# Meeting a Basic, Glutamine-Rich Surface: A Helical Binder for Ribosome-Binding Factor A

The target is bacterial ribosome-binding factor A, a protein that helps the small ribosomal subunit mature. The site considered here poses a mixed problem. It is rich in positive charge and in glutamine, with only a little greasy surface between. A binder must answer the charge, cover the long polar side chains, and still find something nonpolar to hold.

Structures and outcomes alike are computed by a model, not measured at the bench, so whether any of these designs really binds is unknown.

Target sequence: MKKRADRVSQLLRQIISEAITFRWKHPHAQQITVQQVKVTDNIRSAKVYVGIMGEEVTKAEALEGLQDAVGFFKNEISQQTKLQFMPELKFIYDDTLDHADRINNLLNSIKK

Starting binder sequence: NPLPPEERSYYKMARYLYLDLEMDEKEFFEIRKEIREAFEKGDRKKIEKILKKIKRLREEYERERRERENQ

Backbone model:
């Protein structure tokens, strides 16, 4: 049986990914892929791992934009789920995972 | 802009199926996609069909949970 924290991680991944793709207005939104969300067992903190395609300035600007938009993402979450506490969100860039995730996302986009 | 109130309600129902009734992850992703696409297009027949599907799934998963708790 999957732990509740793991299920919340997947729910948050879906909400944040869709918000970036369909609702967040940022010049680099199309270059961002949410790879994974990890929540603590008490669901008070959430790390959002992202891959970002582009030059280093694009990556820096995208990551800054994500962190500046924490309020937007918290609002997206609150509209779609009821959690006892809204977790603290931290966006984390991981270049190593970005390459593997880009390949997987390309394959998934072909399936659509 | 905030999500329309009706669309929010559907996402909260899907969350209940997934978090509280332990619905399969693949079914959960599919229902969320169906909700988004139906509301994006304003397809009232599909929106109604999704609600019927959610209600049916809720009944099925709630029955399964009761059966597990009784064993």
């Amino acid at each position: 049986m999957k732990k509740r924290a793991d299920r919340v991680s997947q729910l948050l991944r879906q909400i944040i990914s869709e918000a970036i793709t369909f609702r967040w207005k940022h010049p680099h939104a199309q270059q961002i892929t949410v790879q994974q969300v990890k929540v603590t067992d008490n669901i008070r903190s959430a790390k959002v791992y992202v891959g970002i395609m582009g030059e280093e300035v694009t990556k820096a600007e995208a990551l800054e934009g994500l962190q500046d938009a924490v309020g937007f993402f918290k609002n997206e979450i609150s509209q779609q789920t009821k959690l006892q506490f809204m977790p603290e969100l931290k966006f984390i860039y991981d270049d190593t995972l970005d390459h593997a995730d880009r390949i997987n996302n390309l394959l998934n986009s072909i399936k659509k | 802009n905030p999500l329309p109130p009706e669309e929010r309600s559907y996402y909260k129902m899907a969350r209940y199926l997934y978090l509280d009734l332990e619905m399969d992850e693949k079914e959960f992703f599919e229902i969320r996609k169906e909700i988004r696409e139906a509301f994006e297009k304003g397809d009232r027949k599909k929106i109604e069909k999704i609600l019927k599907k959610i209600k049916r799934l809720r009944e099925e998963y709630e029955r399964e949970r009761r059966e597990r708790e009784n064993q």

The target offers Lys2, Arg4 and Arg7 at one end, Val8 and Leu11 in the middle, and Gln79, Gln80 and Thr81 along another edge. The 71-residue binder meets them with an opening loop, two helices and the turn between. Each step below is tried on the running best, which at first is the starting design.

## The opening loop and the helix faces

Upon a triple swap, arginine in place of Leu3, phenylalanine in place of Leu19 and methionine in place of Phe29, the complex with the target is predicted to form far less readily. In the running best, the binder's Leu3 lies on the target's Arg23, Gln79 and Gln80, Leu19 covers Arg7, Val8 and Leu11, and Phe29 rests on Gln14. The model finds no trustworthy placement for the variant. Arginine at 3 would bring positive charge towards the target's Arg23, a plausible handicap, but the three swaps cannot be separated. The running best stands.

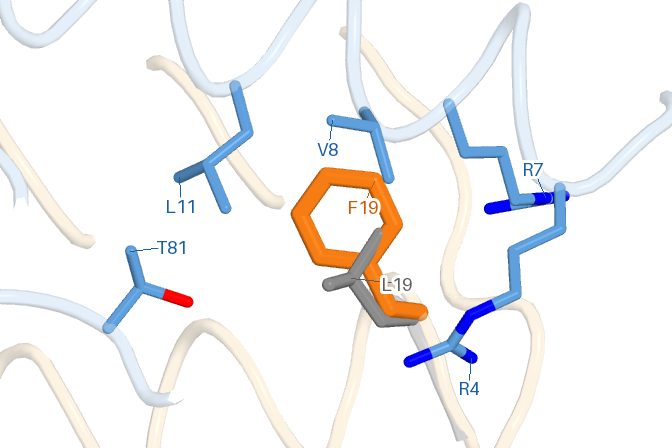
Phenylalanine (orange) in place of the binder's Leu19 (gray), laid onto the earlier pose, with the target's Arg4, Arg7, Val8, Leu11 and Thr81 in blue. Only one of the repeated predictions is pictured each time, with dashes for its possible hydrogen bonds; the text counts only contacts that most of the models share.

Leucine in place of Phe29 is worth a look, because on its own it is predicted to impair binding to the target severely. Phe29, on the second helix, covers the target's Gln14; with leucine there, the model no longer settles on a reliable pose. Leucine is smaller and lacks the aromatic ring, which may matter here. The swap is dropped.

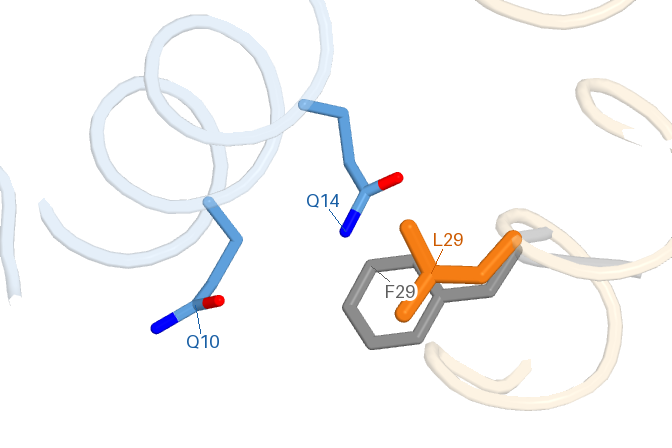
Leucine in place of the binder's Phe29, laid onto the earlier pose, beside the target's Gln10 and Gln14.

Against the running best, alanine in place of Leu3 is predicted to leave the binder a much poorer binder. Leu3 touches the target's Arg23, Gln79 and Gln80, and its backbone hydrogen-bonds to Gln79. Alanine has too little side chain to cover that surface, the likely reason the modelled complex is no longer placed with confidence. Leu3 stays.

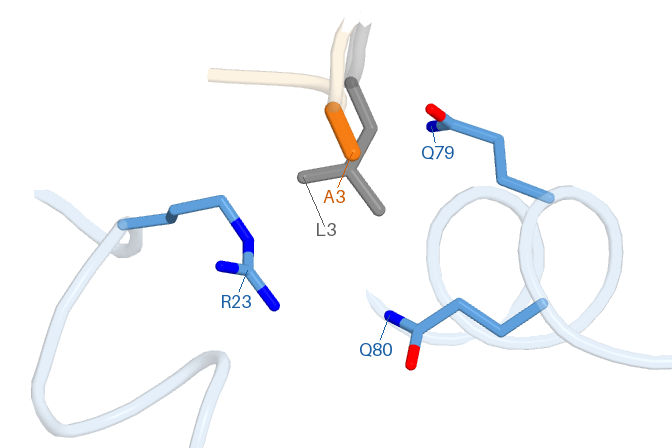
Alanine in place of the binder's Leu3, laid onto the earlier pose, near the target's Arg23, Gln79 and Gln80.

Upon isoleucine in place of Tyr11, phenylalanine in place of Tyr18 and lysine in place of Met23, the complex with the target is predicted to form far less readily. Tyr11 lies on the target's Gln80 and Tyr18 on its Arg7, while the backbones of Tyr18 and Met23 both hydrogen-bond to Arg7. No dependable pose emerges for the variant. Lysine at 23 would set one positive charge near another, a possible cause, though the swaps came together. None is kept.

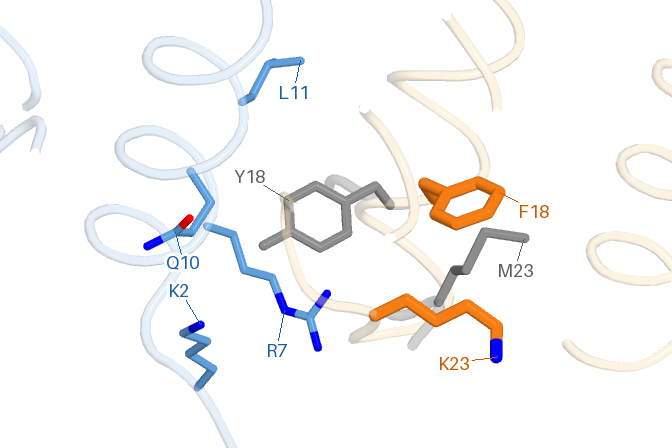
Phenylalanine in place of the binder's Tyr18 and lysine in place of Met23, laid onto the earlier pose, with the target's Lys2, Arg7, Gln10 and Leu11.

## The polar edge and the turn

Glutamine in place of Leu3, serine in place of Arg15 and aspartate in place of Glu22 are worth a look, because together they are predicted to improve binding to the target. Gln3 keeps only the contact with the target's Arg23, and Asp22 grazes Lys3 and Arg7. Ser15, where an arginine had lain on Thr81, keeps that contact and hydrogen-bonds to the backbone of Gln80. Nearby, the binder's Arg8 gains a hydrogen bond to Gln79, and Lys12 one to the backbone of Ser78; Arg36 loses its contact with Phe22. The added polar contacts may outweigh the losses, but no single swap can claim the gain. All three carry forward in the new running best.

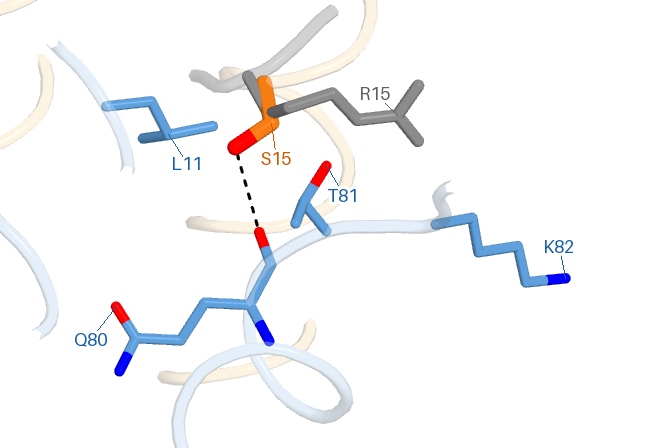
Serine in place of the binder's Arg15, with the target's Leu11, Gln80, Thr81 and Lys82.

Against the running best, asparagine in place of Lys12, lysine in place of Leu19 and glycine in place of Asp22 are predicted to leave the binder a much poorer binder. Lys12 had reached the backbone of the target's Ser78 and lain along Gln79, Gln80 and Thr81; Leu19 had covered Arg7, Val8 and Leu11. The variant has no reliable pose. A lysine at 19 would put charge against a partly greasy, partly basic patch, which may be costly, but the blame cannot be assigned. The running best is unchanged.

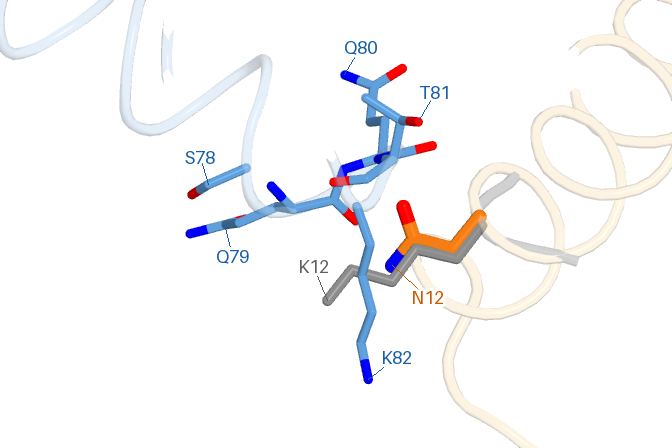
Asparagine in place of the binder's Lys12, laid onto the earlier pose, near the target's Ser78, Gln79, Gln80, Thr81 and Lys82.

Upon glycine in place of Asp22 and leucine in place of Phe29, the complex with the target is predicted to form about as readily. Gly22 still grazes the target's Arg7, and Leu29 rests on Gln10 and Gln14, just as Phe29 does in this running best. Lys12 loses its hydrogen bond to the backbone of Ser78. The preserved contacts at 29 fit the level result, yet they don't explain why leucine fared so badly there in the starting design. Neither swap is carried forward.

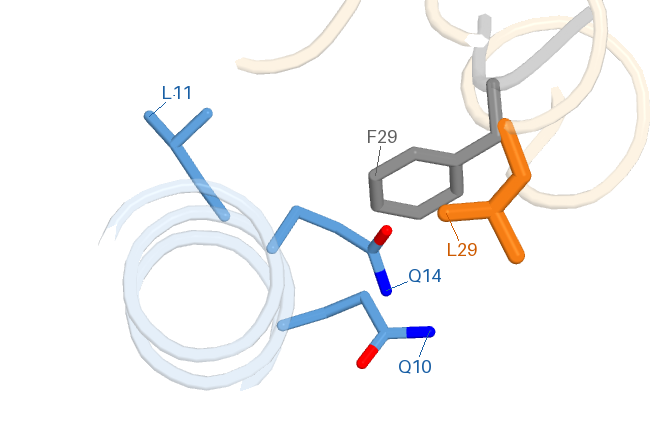
Leucine in place of the binder's Phe29, beside the target's Gln10, Leu11 and Gln14.

Aspartate in place of Tyr18 and tyrosine in place of Met23 are worth a look, because as a pair they are predicted to impair binding to the target severely. Both positions hydrogen-bond to the target's Arg7 through their backbones, and Tyr18 also covers Arg7 with its side chain. Aspartate could attract an arginine, but it gives up the broad aromatic surface, perhaps the larger loss. With no trustworthy pose and two swaps at once, that stays tentative. Tyr18 and Met23 remain.

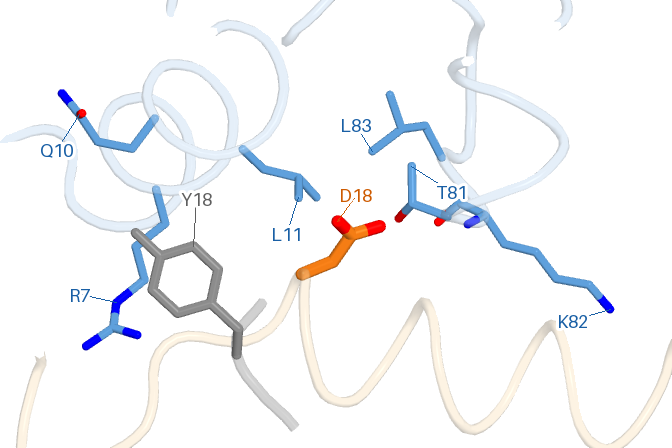
Aspartate in place of the binder's Tyr18, laid onto the earlier pose, with the target's Arg7, Gln10, Leu11, Thr81, Lys82 and Leu83.

## The loop contact and its polar neighbor

Against the running best, leucine in place of Gln3 is predicted to leave the binder a better binder. Leu3 touches the target's Gln80 as well as Arg23, where Gln3 touched Arg23 alone. The cost is two hydrogen bonds, from Arg8 to Gln79 and from Lys12 to the backbone of Ser78. The nonpolar side chain probably covers this surface better than the polar one. The step also shows that the earlier gain did not depend on glutamine at 3. The new running best has Leu3, Ser15 and Asp22.

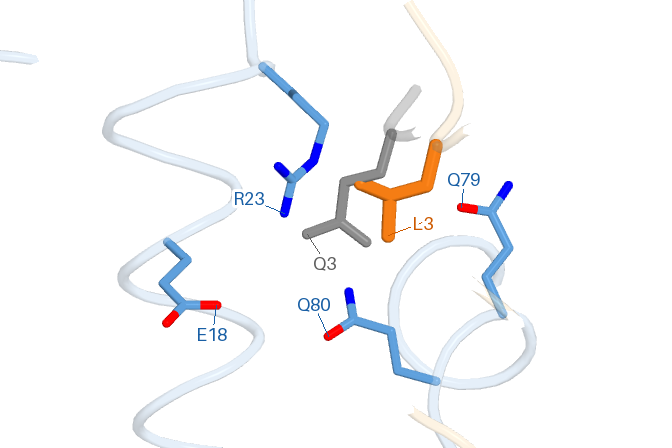
Leucine in place of the binder's Gln3, with the target's Glu18, Arg23, Gln79 and Gln80.

Upon alanine in place of Ser15, the complex with the target is predicted to form about as readily. Ala15 still touches the target's Thr81 but cannot make serine's hydrogen bond to the backbone of Gln80. Lys12 also loses contact with Thr81 and Lys82, and Phe29 with Gln10. The serine's hydrogen bond therefore seems to contribute little overall. Ser15 is kept.

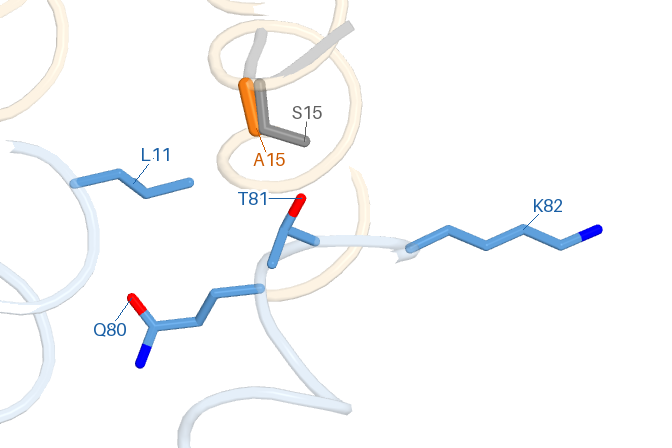
Alanine in place of the binder's Ser15, with the target's Leu11, Gln80, Thr81 and Lys82.

## The greasy center and the charged end

Tryptophan in place of Arg8, tyrosine in place of Leu19 and histidine in place of Phe29 are worth a look, because together they are predicted to impair binding to the target severely. Arg8 lies on the target's Gln79, Leu19 on Arg7, Val8 and Leu11, and Phe29 on Gln10, Leu11 and Gln14. The variant has no dependable pose. Tyrosine is bulkier and more polar than the leucine it replaces, which may suit the center poorly, but any of the three could be at fault. The running best stands.

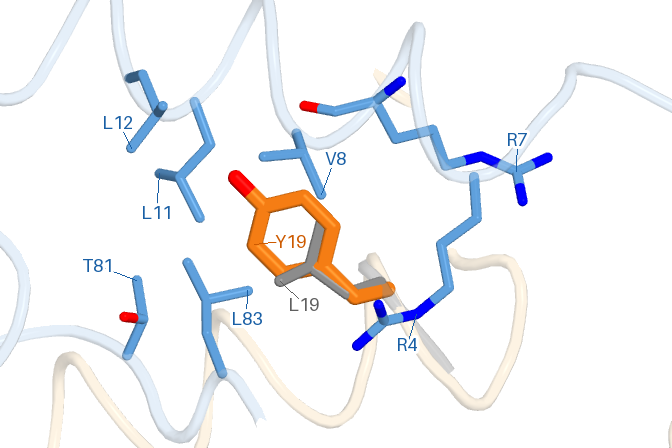
Tyrosine in place of the binder's Leu19, laid onto the earlier pose, with the target's Arg4, Arg7, Val8, Leu11, Leu12, Thr81 and Leu83.

Against the running best, serine in place of Asp20, methionine in place of Glu25 and glutamine in place of Arg36 are predicted to leave the binder a much poorer binder. Asp20 forms a salt bridge with the target's Arg4, and Glu25 one with Lys2; Arg36 only brushes Glu18 and Phe22. Serine and methionine carry no charge to pair with those basic residues, a likely reason the pose is lost, though the swaps are not separated. All three are set aside.

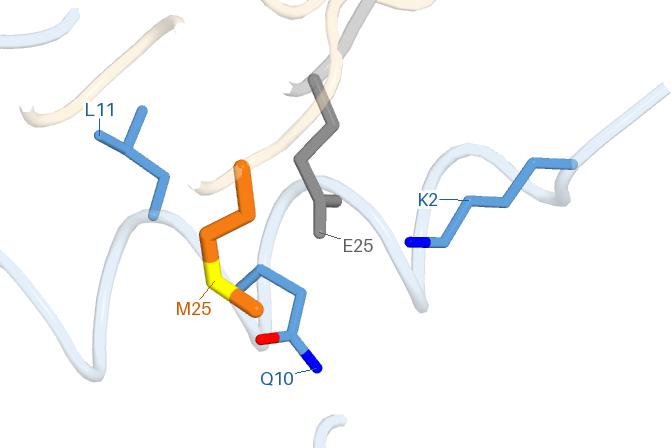
Methionine in place of the binder's Glu25, laid onto the earlier pose, with the target's Lys2, Gln10 and Leu11.

Upon alanine in place of Leu19 and serine in place of Phe29, the complex with the target is predicted to form far less readily. Ala19 only grazes the target's Arg4, Arg7 and Leu11, and contact with Val8 is gone. Ser29 gains a hydrogen bond to Gln14 but loses the broad contact with Gln10 and Leu11. Small shifts bring Ser15, Tyr18 and Phe28 new contacts, while Arg32 leaves Leu11. The loss of nonpolar bulk probably outweighs these gains, with the share of each swap unknown. Leu19 and Phe29 stay.

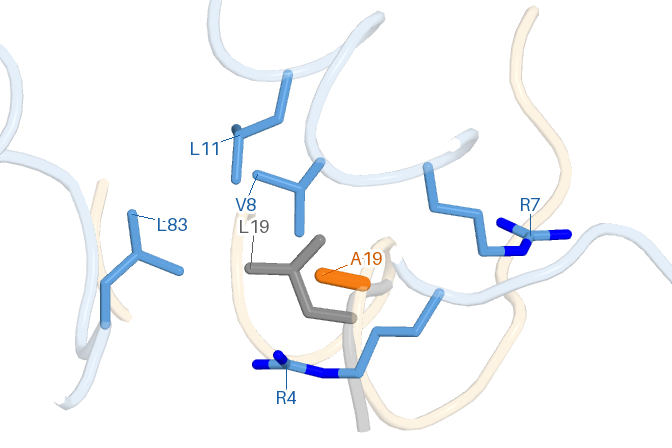
Alanine in place of the binder's Leu19, with the target's Arg4, Arg7, Val8, Leu11 and Leu83.

Tryptophan in place of Asp20, lysine in place of Asp22 and histidine in place of Phe29 are worth a look, because together they are predicted to impair binding to the target severely. In the running best, Asp20 pairs with the target's Arg4 and Asp22 with its Arg7. The swaps remove both negative charges and add a positive one, a likely penalty at this basic end. With no reliable pose, the part played by histidine is unclear. Nothing is carried forward.

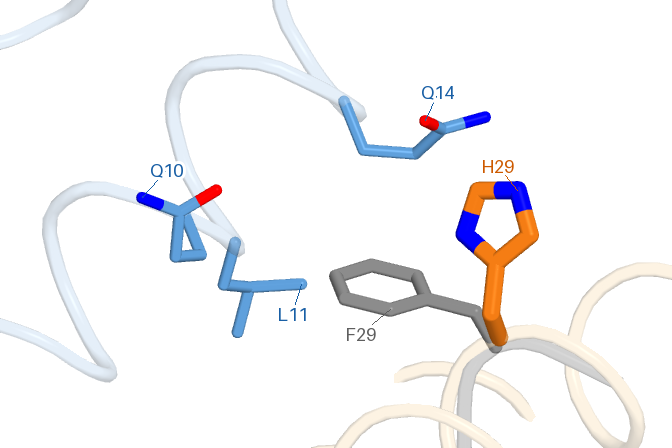
Histidine in place of the binder's Phe29, laid onto the earlier pose, with the target's Gln10, Leu11 and Gln14.

## The second helix and the loop edge

Against the running best, tryptophan in place of Phe29 is predicted to leave the binder essentially unchanged as a binder. Trp29 covers the same target residues, Gln10, Leu11 and Gln14, and Arg8 gains a hydrogen bond to Gln79. One large aromatic apparently does the work of the other. Phe29 is retained.

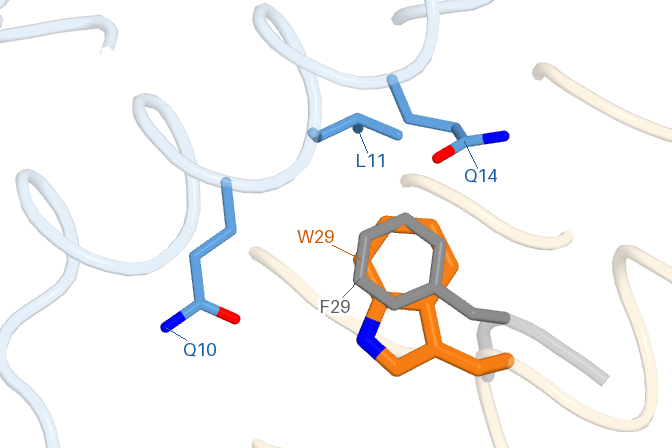
Tryptophan in place of the binder's Phe29, with the target's Gln10, Leu11 and Gln14.

Upon phenylalanine in place of Leu3 and glutamine in place of Arg36, the complex with the target is predicted to form more readily. Phe3 touches the target's Arg23, Gln79 and Gln80, and its backbone hydrogen-bonds to Gln79; Leu3 had reached only Arg23 and Gln80. Gln36 hydrogen-bonds to Glu18, which Arg36 merely brushed. In exchange, Lys12 loses contact with Gln80, and Ser15 loses both its hydrogen bond to that residue's backbone and its contact with Thr81. The larger aromatic surface at 3 may help, but the two swaps are not separated. Both enter the running best.

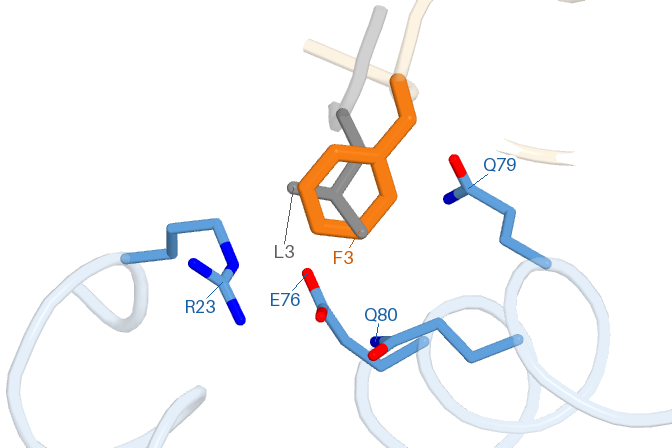
Phenylalanine in place of the binder's Leu3, with the target's Arg23, Glu76, Gln79 and Gln80.

This last design is the overall best, predicted to bind far better than the start. It differs by Phe3, Ser15, Asp22 and Gln36.

Final binder sequence: NPFPPEERSYYKMASYLYLDLDMDEKEFFEIRKEIQEAFEKGDRKKIEKILKKIKRLREEYERERRERENQ

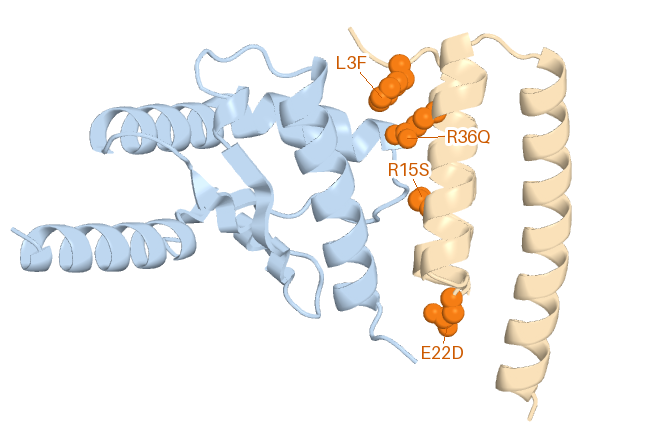
The whole final complex, target pale blue and binder pale orange, with the side chains that differ from the start as orange spheres.

## What this target wants from a binder

The predictions favor a nonpolar side chain with reach at position 3, over the target's Arg23, Gln79 and Gln80. Leucine outranks glutamine there, and phenylalanine appears in the best design, though it arrived alongside Gln36. Alanine, tested alone in the starting design, fares badly.

At the center, they favor keeping Leu19 on Arg7, Val8 and Leu11. Phenylalanine, lysine, tyrosine and alanine there all appear in failing combinations, though none was tested alone. At 29, a large aromatic over Gln10, Leu11 and Gln14 is the safest choice: tryptophan matches phenylalanine, leucine's result depends on the surrounding design, and histidine and serine appear only in combinations that fail.

Towards the basic end, acids at 20 and 25 suit Arg4 and Lys2, and swaps that remove them belong to failing groups. Asp22 can pair with Arg7, but glycine there is tolerated in one pairing, so that contact looks less essential. Tyr18 and Met23 are best left alone until single swaps say more. Position 15 accepts serine or alanine equally well.

The things to avoid, on this evidence, are added positive charge facing the target's basic residues, lost bulk at the greasy center, and the assumption that an extra hydrogen bond will repay lost nonpolar contact.